# Mutating a minibinder against a Verrucomicrobium type III secretion system chaperone

The target is a type III secretion system chaperone from Verrucomicrobium.

Target sequence: MNFEDLLDLTAQELGLESLAPADTGVAALRVDDQLTVLMEKSPFNHETVAVYASLGSAPASGREAFFEVLLEAQLFDSEVAPGTSFGLLRETGEVFLNRSYALANASAEEFVEVLNQFVNWAVHWKQRLAAGVSASAGVSAAAEIEPEPALANFVRI

Starting binder sequence: RRRKISAVPAEALSGLYARVAGIFESSEDRDDLLERFDDLFRENENPEEVAAALAAVIRALRRRR

Backbone model:
């Protein structure tokens, strides 16, 4: 299936009047007025669709701890969907969520599910980054130990 | 409950892409580039679409390595 056909069928599944790439090859969805999801046929692999969204700016300070949280969250797909990753756009300081989707054997029904999963994780991480990631740091299975950050989120008795 | 979802108009994306590409082509150094991007973010009602256009341009530039 080609990219334009996938988008046309996806628009039908979503109840949109249309979804088409701009003259740059990029199409975008606005979700809940808080997230913009971009889609394009990958310039690096024409057999895939790149799906990506900005989660916001990386902080100016405390960047090591911030990036450690993202790396931990991505490890073993523990706090993102399979095939989904974080990236830093160094030119702007923006953190992105990224997902690839193969055009071979593609279907609009499957792509809508991919988009739904992507949006759910993008909204979640966008909110966590805006609130400060340290509140959730280290809750991954590997960081088992000290629960003080977790206890800061719960009432101590 | 369904999330509110809509397509971003293709014309708006093309306009932002052209603006961003122009900034990359005309900026003298990294500090000028960053200042002009900051201005672009401030003048737009939808800064996430500006971020998206930035990513699209940079992806295109990086394919050249």
């Amino acid at each position: 299936m080609n990219f334009e056909d996938l988008l046309d069928l996806t628009a039908q599944e979503l109840g949109l009047e249309s979804l088409a790439p701009a003259d740059t090859g990029v199409a975008a969805l606005r979700v809940d007025d808080q997230l913009t999801v971009l889609m394009e046929k990958s310039p690096f692999n024409h057999e895939t669709v790149a799906v990506y969204a900005s989660l916001g700016s990386a902080p100016a300070s405390g960047r090591e701890a911030f990036f450690e949280v993202l790396l931990e969250a991505q490890l073993f797909d523990s706090e993102v969907a399979p095939g989904t990753s974080f990236g830093l756009l160094r030119e702007t300081g923006e953190v992105f969520l990224n997902r690839s989707y193969a055009l071979a054997n593609a279907s609009a029904e499957e792509f809508v599910e991919v988009l739904n999963q992507f949006v759910n994780w993008a909204v979640h991480w966008k909110q966590r980054l805006a609130a400060g990631v340290s509140a959730s740091a280290g809750v991954s299975a590997a960081a088992e130990i000290e629960p003080e950050p977790a206890l800061a989120n719960f009432v101590r008795i | 409950r369904r999330r509110k979802i809509s397509a971003v108009p293709a014309e708006a994306l093309s306009g932002l892409y052209a603006r961003v590409a122009g900034i990359f082509e005309s900026s003298e150094d990294r500090d000028d580039l960053l200042e002009r991007f900051d201005d672009l973010f401030r003048e737009n009602e939808n800064p996430e679409e500006v971020a998206a256009a930035l990513a699209a341009v940079i992806r295109a530039l990086r394919r050249r390595r």

Every structure and binding outcome here comes from computation, not experiment.

1. Computationally, the mutant carrying Ser14Met and Glu49Leu binds comparably to the parent sequence, which is kept. In the binder's first helix, Ser14 only grazes target Ala22 and Asp23, whereas methionine packs against both and against Thr24. In the third helix, Leu49 loses the glutamate's salt bridge to target Arg30, but binder Asn46 and Glu48 engage that arginine instead, which may compensate.

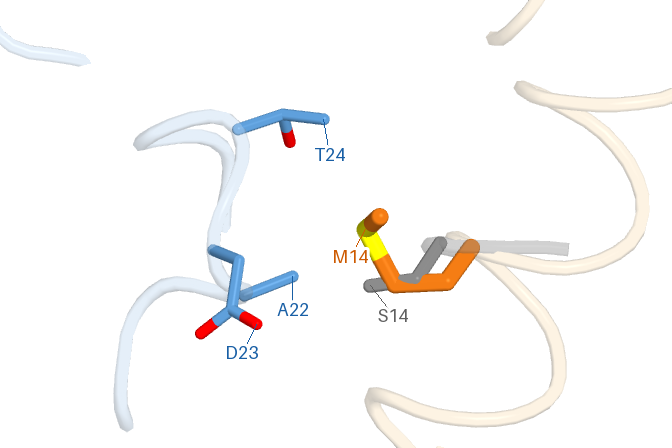
Ser14Met beside target Ala22, Asp23 and Thr24, with the old side chain gray, the new one orange and target residues blue. Throughout, dashed lines are the polar contacts of just the one model drawn; only those that persist from model to model count as bonds in the text.

2. For binding to the target, Arg3Ala with Arg59Lys is predicted to be inconsequential, and neither is retained. Arg3, in the binder's opening loop, packs against target Val31 and Val119, forms a salt bridge with Asp32 and hydrogen-bonds to Asn120. Alanine gives up nearly all of this, so these contacts seem less important than they look. In the third helix, Lys59 keeps the positive charge and the salt bridge to target Glu40.

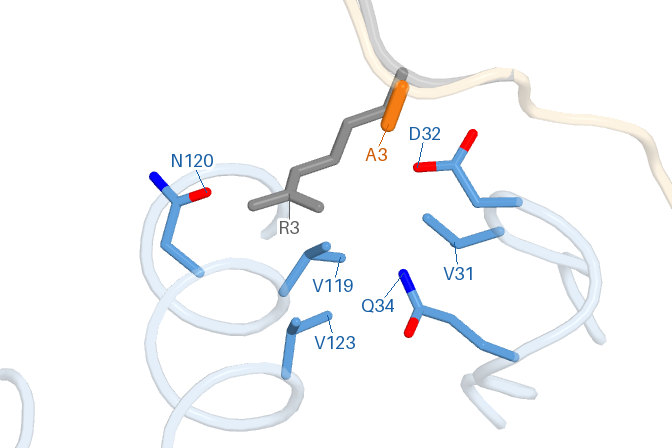
Arg3Ala near target Val31, Asp32, Val119 and Asn120.

3. Of the parent sequence and the mutant with Arg3Gln and Ala10Val, neither is predicted to be the better binder, so the parent stays. Glutamine still lies against target Val31 and Asp32 but, being neutral, forms no salt bridge. Val10, in the first helix, meets target Ala22 just as alanine does, so its extra bulk finds no new partner.

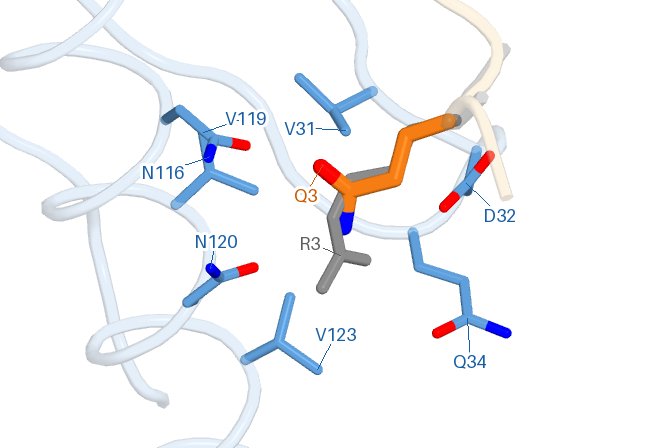
Arg3Gln near target Val31, Asp32, Val119 and Asn120.

4. With Leu13Glu and Leu54Ala, the binder is computed to bind about as well as the parent sequence, which is unchanged. Leu13, in the first helix, covers target Ala22, Ala27 and Ala28, while glutamate rests against Val26 instead. In the third helix, Ala54 largely loses the leucine's contact with target Thr92. New contacts elsewhere, including binder Phe24 against target Glu91, may offset the lost packing.

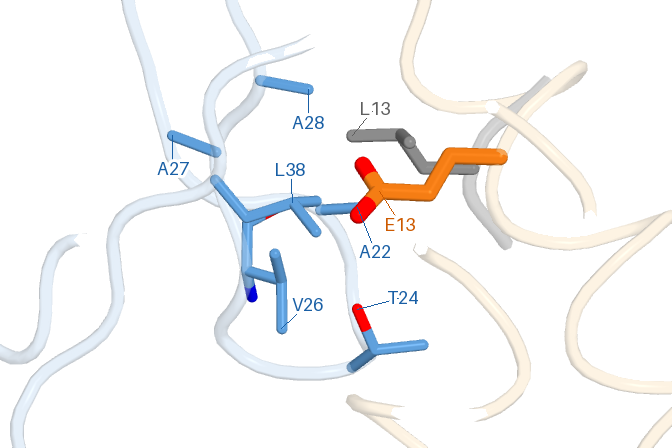
Leu13Glu among target Ala22, Val26, Ala27 and Ala28.

5. Arg3Gly with Ser14Asn has little effect on predicted binding, and the pair is set aside. Without a side chain, binder position 3 only brushes target Asp32. Asn14 packs against target Ala22 and Asp23 and hydrogen-bonds to the Asp23 backbone, a natural role for an amide beside a loop. A gain and a loss could be cancelling, or both could be small.

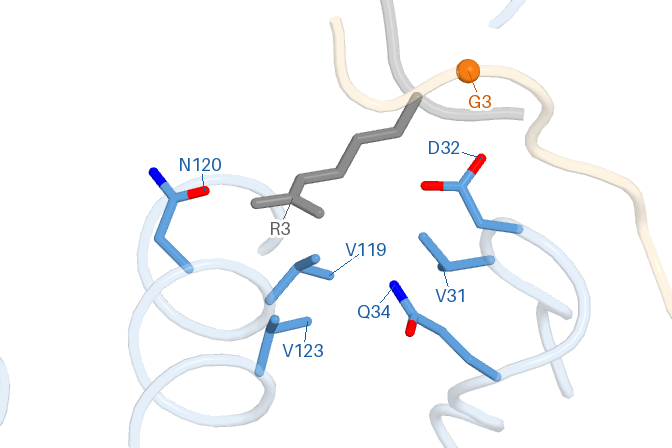
Arg3Gly near target Val31, Asp32, Val119 and Asn120.

6. Between the parent sequence and the mutant with Leu13Asp, Ala51Ile and Ala52Ile, the better predicted binder is the parent, which stays. The mutant cannot be placed reliably on the target, so its contacts are unknown. Asp13 would bring a charge to a patch of target alanines, although glutamate is tolerated there in mutant 4. In the third helix, Ala52 sits against target Leu38 and Ala51 lies near Ser54, Glu94 and Phe96. Branched isoleucines might crowd this surface, but no single mutation can be blamed.

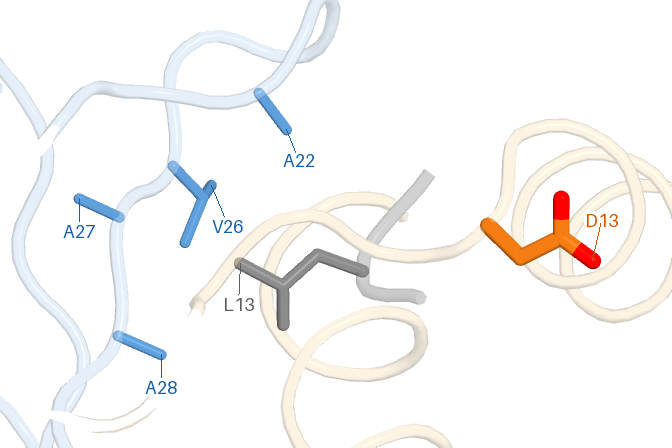
Leu13Asp laid onto the parent's pose, with target Ala22, Val26, Ala27 and Ala28.

7. In the models, the binder carrying Asn46Asp and Ala55Gly binds on a par with the parent sequence, and it is not kept. Asp46, in the loop before the third helix, turns a glancing contact with target Arg30 into a salt bridge, but binder Glu49 loses its own, so one partner replaces another. Gly55, within that helix, gives up most of the alanine's packing against target Tyr52 and Phe96.

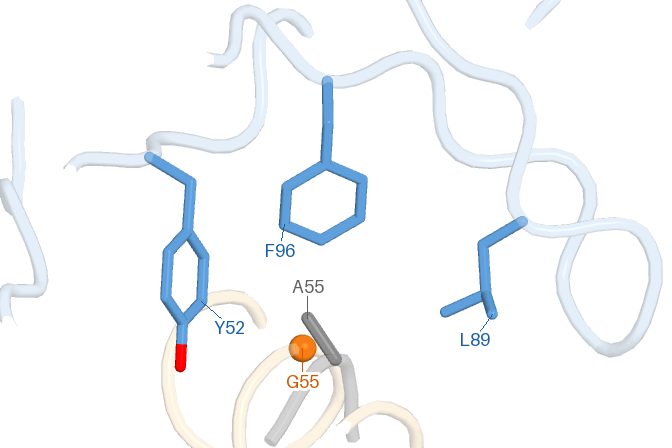
Ala55Gly facing target Tyr52, Leu89 and Phe96.

8. The combination of Ile5Val, Ala51Pro and Ala55Gln is predicted to be neutral for binding, leaving the parent sequence in place. Ile5, in the binder's short strand, packs against target Leu29 and Val31. Valine keeps Leu29, meets Phe154 and makes backbone hydrogen bonds with Val155 and Ile157 in the target's C-terminal tail. Pro51 rests on target Ser54, and Gln55 retains the alanine's contacts with Tyr52 and Phe96.

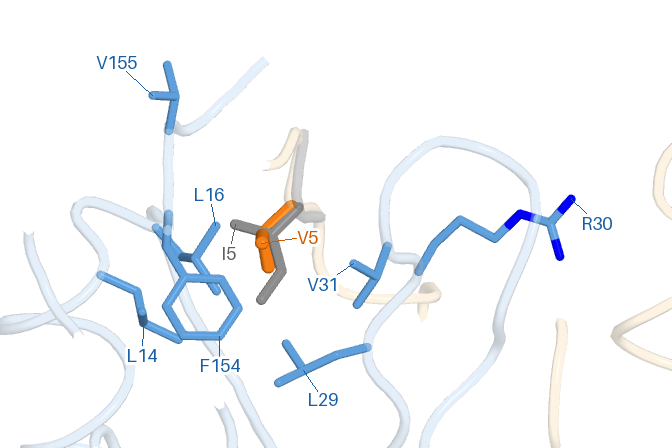
Ile5Val among target Leu29, Val31, Phe154 and Val155.

9. Of the parent sequence and the mutant with Val8Gly and Tyr17Asn, the parent is expected to bind better and is retained. Modelling finds no dependable placement for the mutant. In the parent, Val8 follows the binder's strand, hydrogen-bonding to the backbone of target Ala28 and packing against Ala28 and Arg30, while Tyr17 in the first helix lies on target Thr24. Glycine would loosen the backbone and asparagine would remove an aromatic surface, and either could explain the loss.

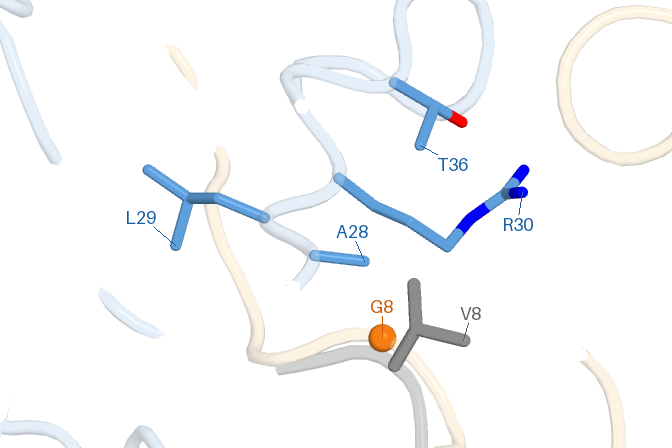
Val8Gly beside target Ala28, Leu29, Arg30 and Thr36.

10. Computationally, the mutant carrying Ser14Asn, Leu34Val and Ala51Arg binds favorably compared with the parent sequence, and it becomes the new parent. Asn14 again hydrogen-bonds to the backbone of target Asp23. Arg51 reaches much farther than alanine and forms a salt bridge with target Glu94. In the second helix, Val34 loses the leucine's faint contact with target Glu91. The new charge pair is a plausible contributor, especially as Asn14 brings no net gain in mutant 5, but it is not tested alone.

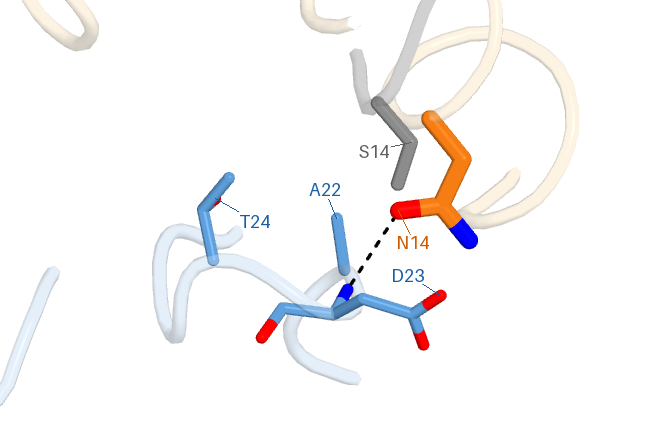
Ser14Asn beside target Ala22, Asp23 and Thr24.

11. For binding to the target, Arg3Glu with Tyr17Val is predicted to be harmful, and both are discarded. Glu3 puts a negative charge beside target Asp32 and loses the arginine's other contacts, which in this parent extend to the target's tail. Val17 scarcely reaches target Thr24, whereas tyrosine covers Ala22, Thr24 and Val26. Since neutral residues are tolerated at position 3, the likely causes are charge repulsion, the missing ring or both.

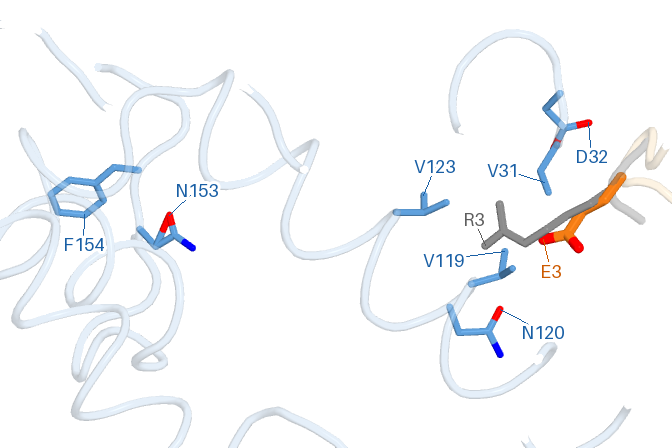
Arg3Glu near target Asp32, Asn120, Asn153 and Phe154.

12. Neither the parent sequence nor the Arg63Met mutant is predicted to bind better than the other, so arginine stays. At the end of the binder's third helix, methionine keeps the contact with target Pro43 and adds Phe44. This site appears indifferent to the choice between a long charged side chain and a long nonpolar one.

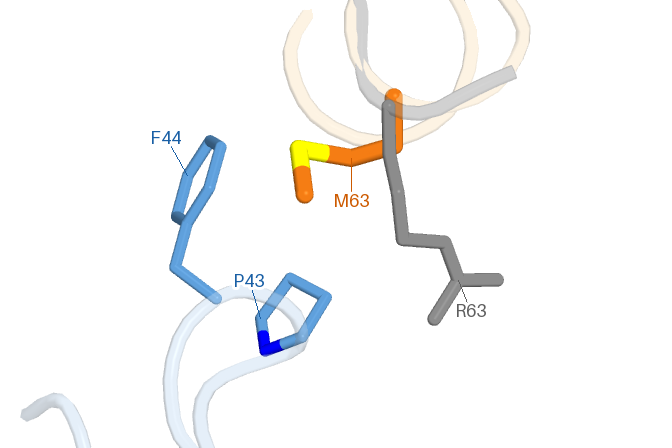
Arg63Met beside target Pro43 and Phe44.

13. The binder carrying Tyr17Phe is computed to bind better than the parent sequence and takes its place. Both rings pack against target Ala22, Thr24 and Val26, so the contacts do not explain the gain. Only the hydroxyl is removed, and this largely nonpolar patch may favor a ring with no polar group to satisfy.

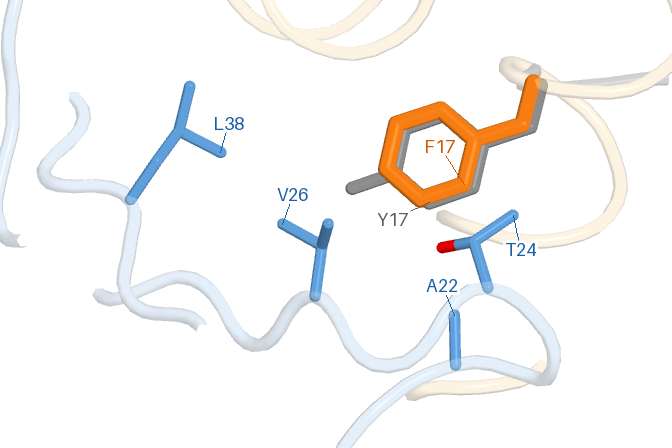
Tyr17Phe against target Ala22, Thr24 and Val26.

14. Ser6Glu with Val8Ile is predicted to benefit binding, and both are carried forward. In the binder's strand, Glu6 keeps the backbone hydrogen bonding to target Arg30 and adds a salt bridge to its side chain. It also comes near the like-charged target Asp33, which a new salt bridge from binder Lys4 may help balance. Ile8 keeps the valine's contacts with target Ala28 and Arg30 while offering more nonpolar surface. Their separate contributions are unknown.

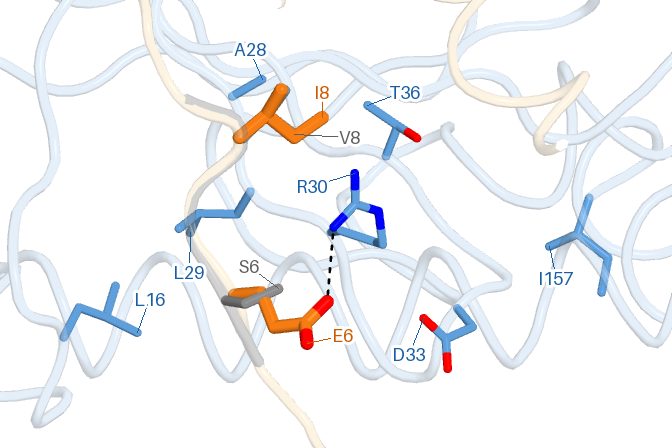
Ser6Glu and Val8Ile along target Ala28, Leu29, Arg30 and Asp33.

15. Of the parent sequence and the Ala52Phe mutant, the better predicted binder is the parent, so alanine stays. Phenylalanine meets the same target residues, Thr36 and Leu38, and gains no partner for its much larger ring. The third helix probably lies too close to the target's strands here to accommodate bulk, which also fits the result with isoleucine in mutant 6.

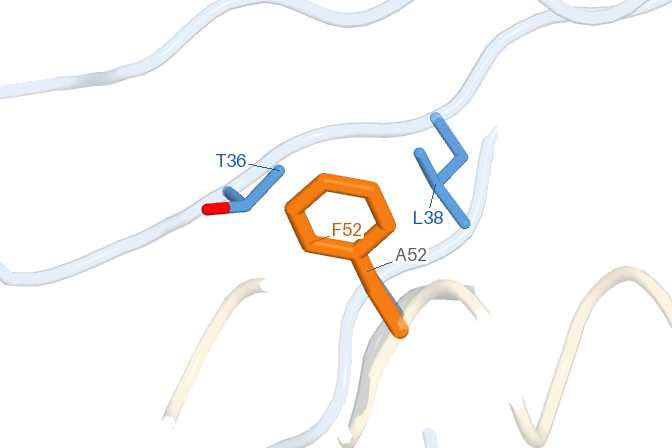
Ala52Phe against target Thr36 and Leu38.

16. In the models, the mutant carrying Glu48Ser and Glu49Asp binds more favorably than the parent sequence and replaces it. Near the start of the third helix, Ser48 gives up the glutamate's contact with target Gln34 and salt bridge to Lys126, packing on Leu35 instead. Asp49 keeps the salt bridge to target Arg30, and both new residues hydrogen-bond to target Thr36. Shorter polar side chains may let this end of the helix settle against the target's strand.

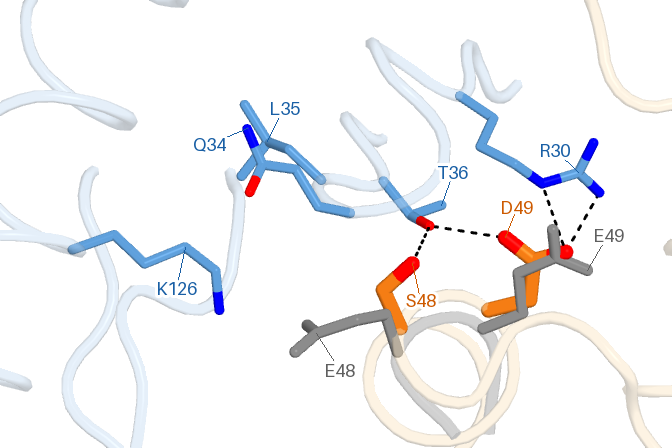
Glu48Ser and Glu49Asp near target Arg30, Leu35, Thr36 and Lys126.

17. For predicted binding, Phe24Val with Asp49Trp is very harmful, and the parent sequence stands. In this parent, Phe24 of the first helix packs against Phe154 and Ile157 in the target's tail, while valine makes no lasting contact. Trp49 lies on target Thr36 but loses the hydrogen bonds to it and the salt bridge to Arg30. The binder shifts, and its Leu33 and Phe37 lose target Phe154 and Leu151. Leucine is tolerated at position 49 in mutant 1, so the tryptophan's bulk or the loss of Phe24 may matter more than the lost charge.

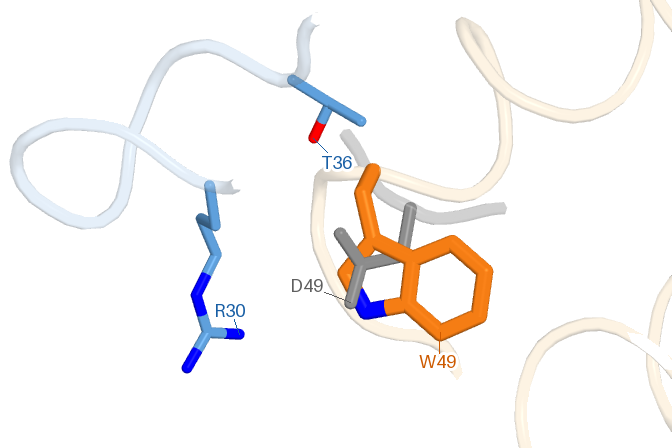
Asp49Trp beside target Arg30 and Thr36.

18. Between the parent sequence and the mutant with Arg30Asp and Ala52Asn, the parent is predicted to bind far better and is kept. The binder's own Arg30, in its second helix, hydrogen-bonds to the backbone of target Phe154 and packs on Val155. Aspartate does neither, and binder Leu33 and Phe37 again lose their hold on the tail. Asn52 adds a hydrogen bond to the backbone of target Ser54, but it also enlarges a position that seems to favor alanine. Either mutation could drive the drop.

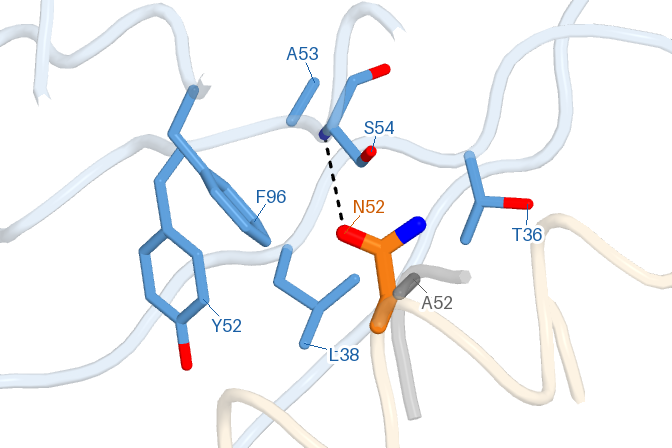
Ala52Asn among target Thr36, Leu38 and Ser54.

The best design overall is mutant 16, which carries Ser6Glu, Val8Ile, Ser14Asn, Tyr17Phe, Leu34Val, Glu48Ser, Glu49Asp and Ala51Arg. It is predicted to bind far better than the starting binder, with a confidently modelled interface.

Final binder sequence: RRRKIEAIPAEALNGLFARVAGIFESSEDRDDLVERFDDLFRENENPSDVRAALAAVIRALRRRR

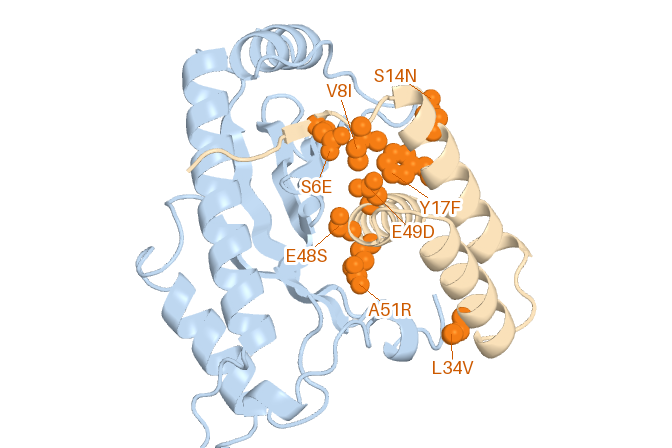
The final complex, with the target pale blue, the binder pale orange and side chains that differ from the start as orange spheres.

The predictions favor a binder that pairs its backbone with the target from Ala28 to Asp32, with branched nonpolar side chains at binder positions 5 and 8. In the first helix, they favor phenylalanine at position 17 against target Ala22 and Val26, with Leu13 and Asn14 alongside. Binder Phe24, Arg30, Leu33 and Phe37 hold the target's tail, and both of the largest predicted losses disturb this group, though each includes a mutation elsewhere.

The preferred designs also meet target Arg30 with acidic residues at binder positions 6 and 49, target Thr36 with short polar residues at 48 and 49, and target Glu94 with arginine at 51. These arrive in combinations, so their individual value is uncertain. Binder position 3 accepts neutral replacements, and 59 and 63 also show some latitude. The clearest thing to avoid is bulk at position 52. With less certainty, the predictions also disfavor small residues at 17 or 24, glycine at 8, tryptophan at 49, and acidic residues at binder positions 3 and 30.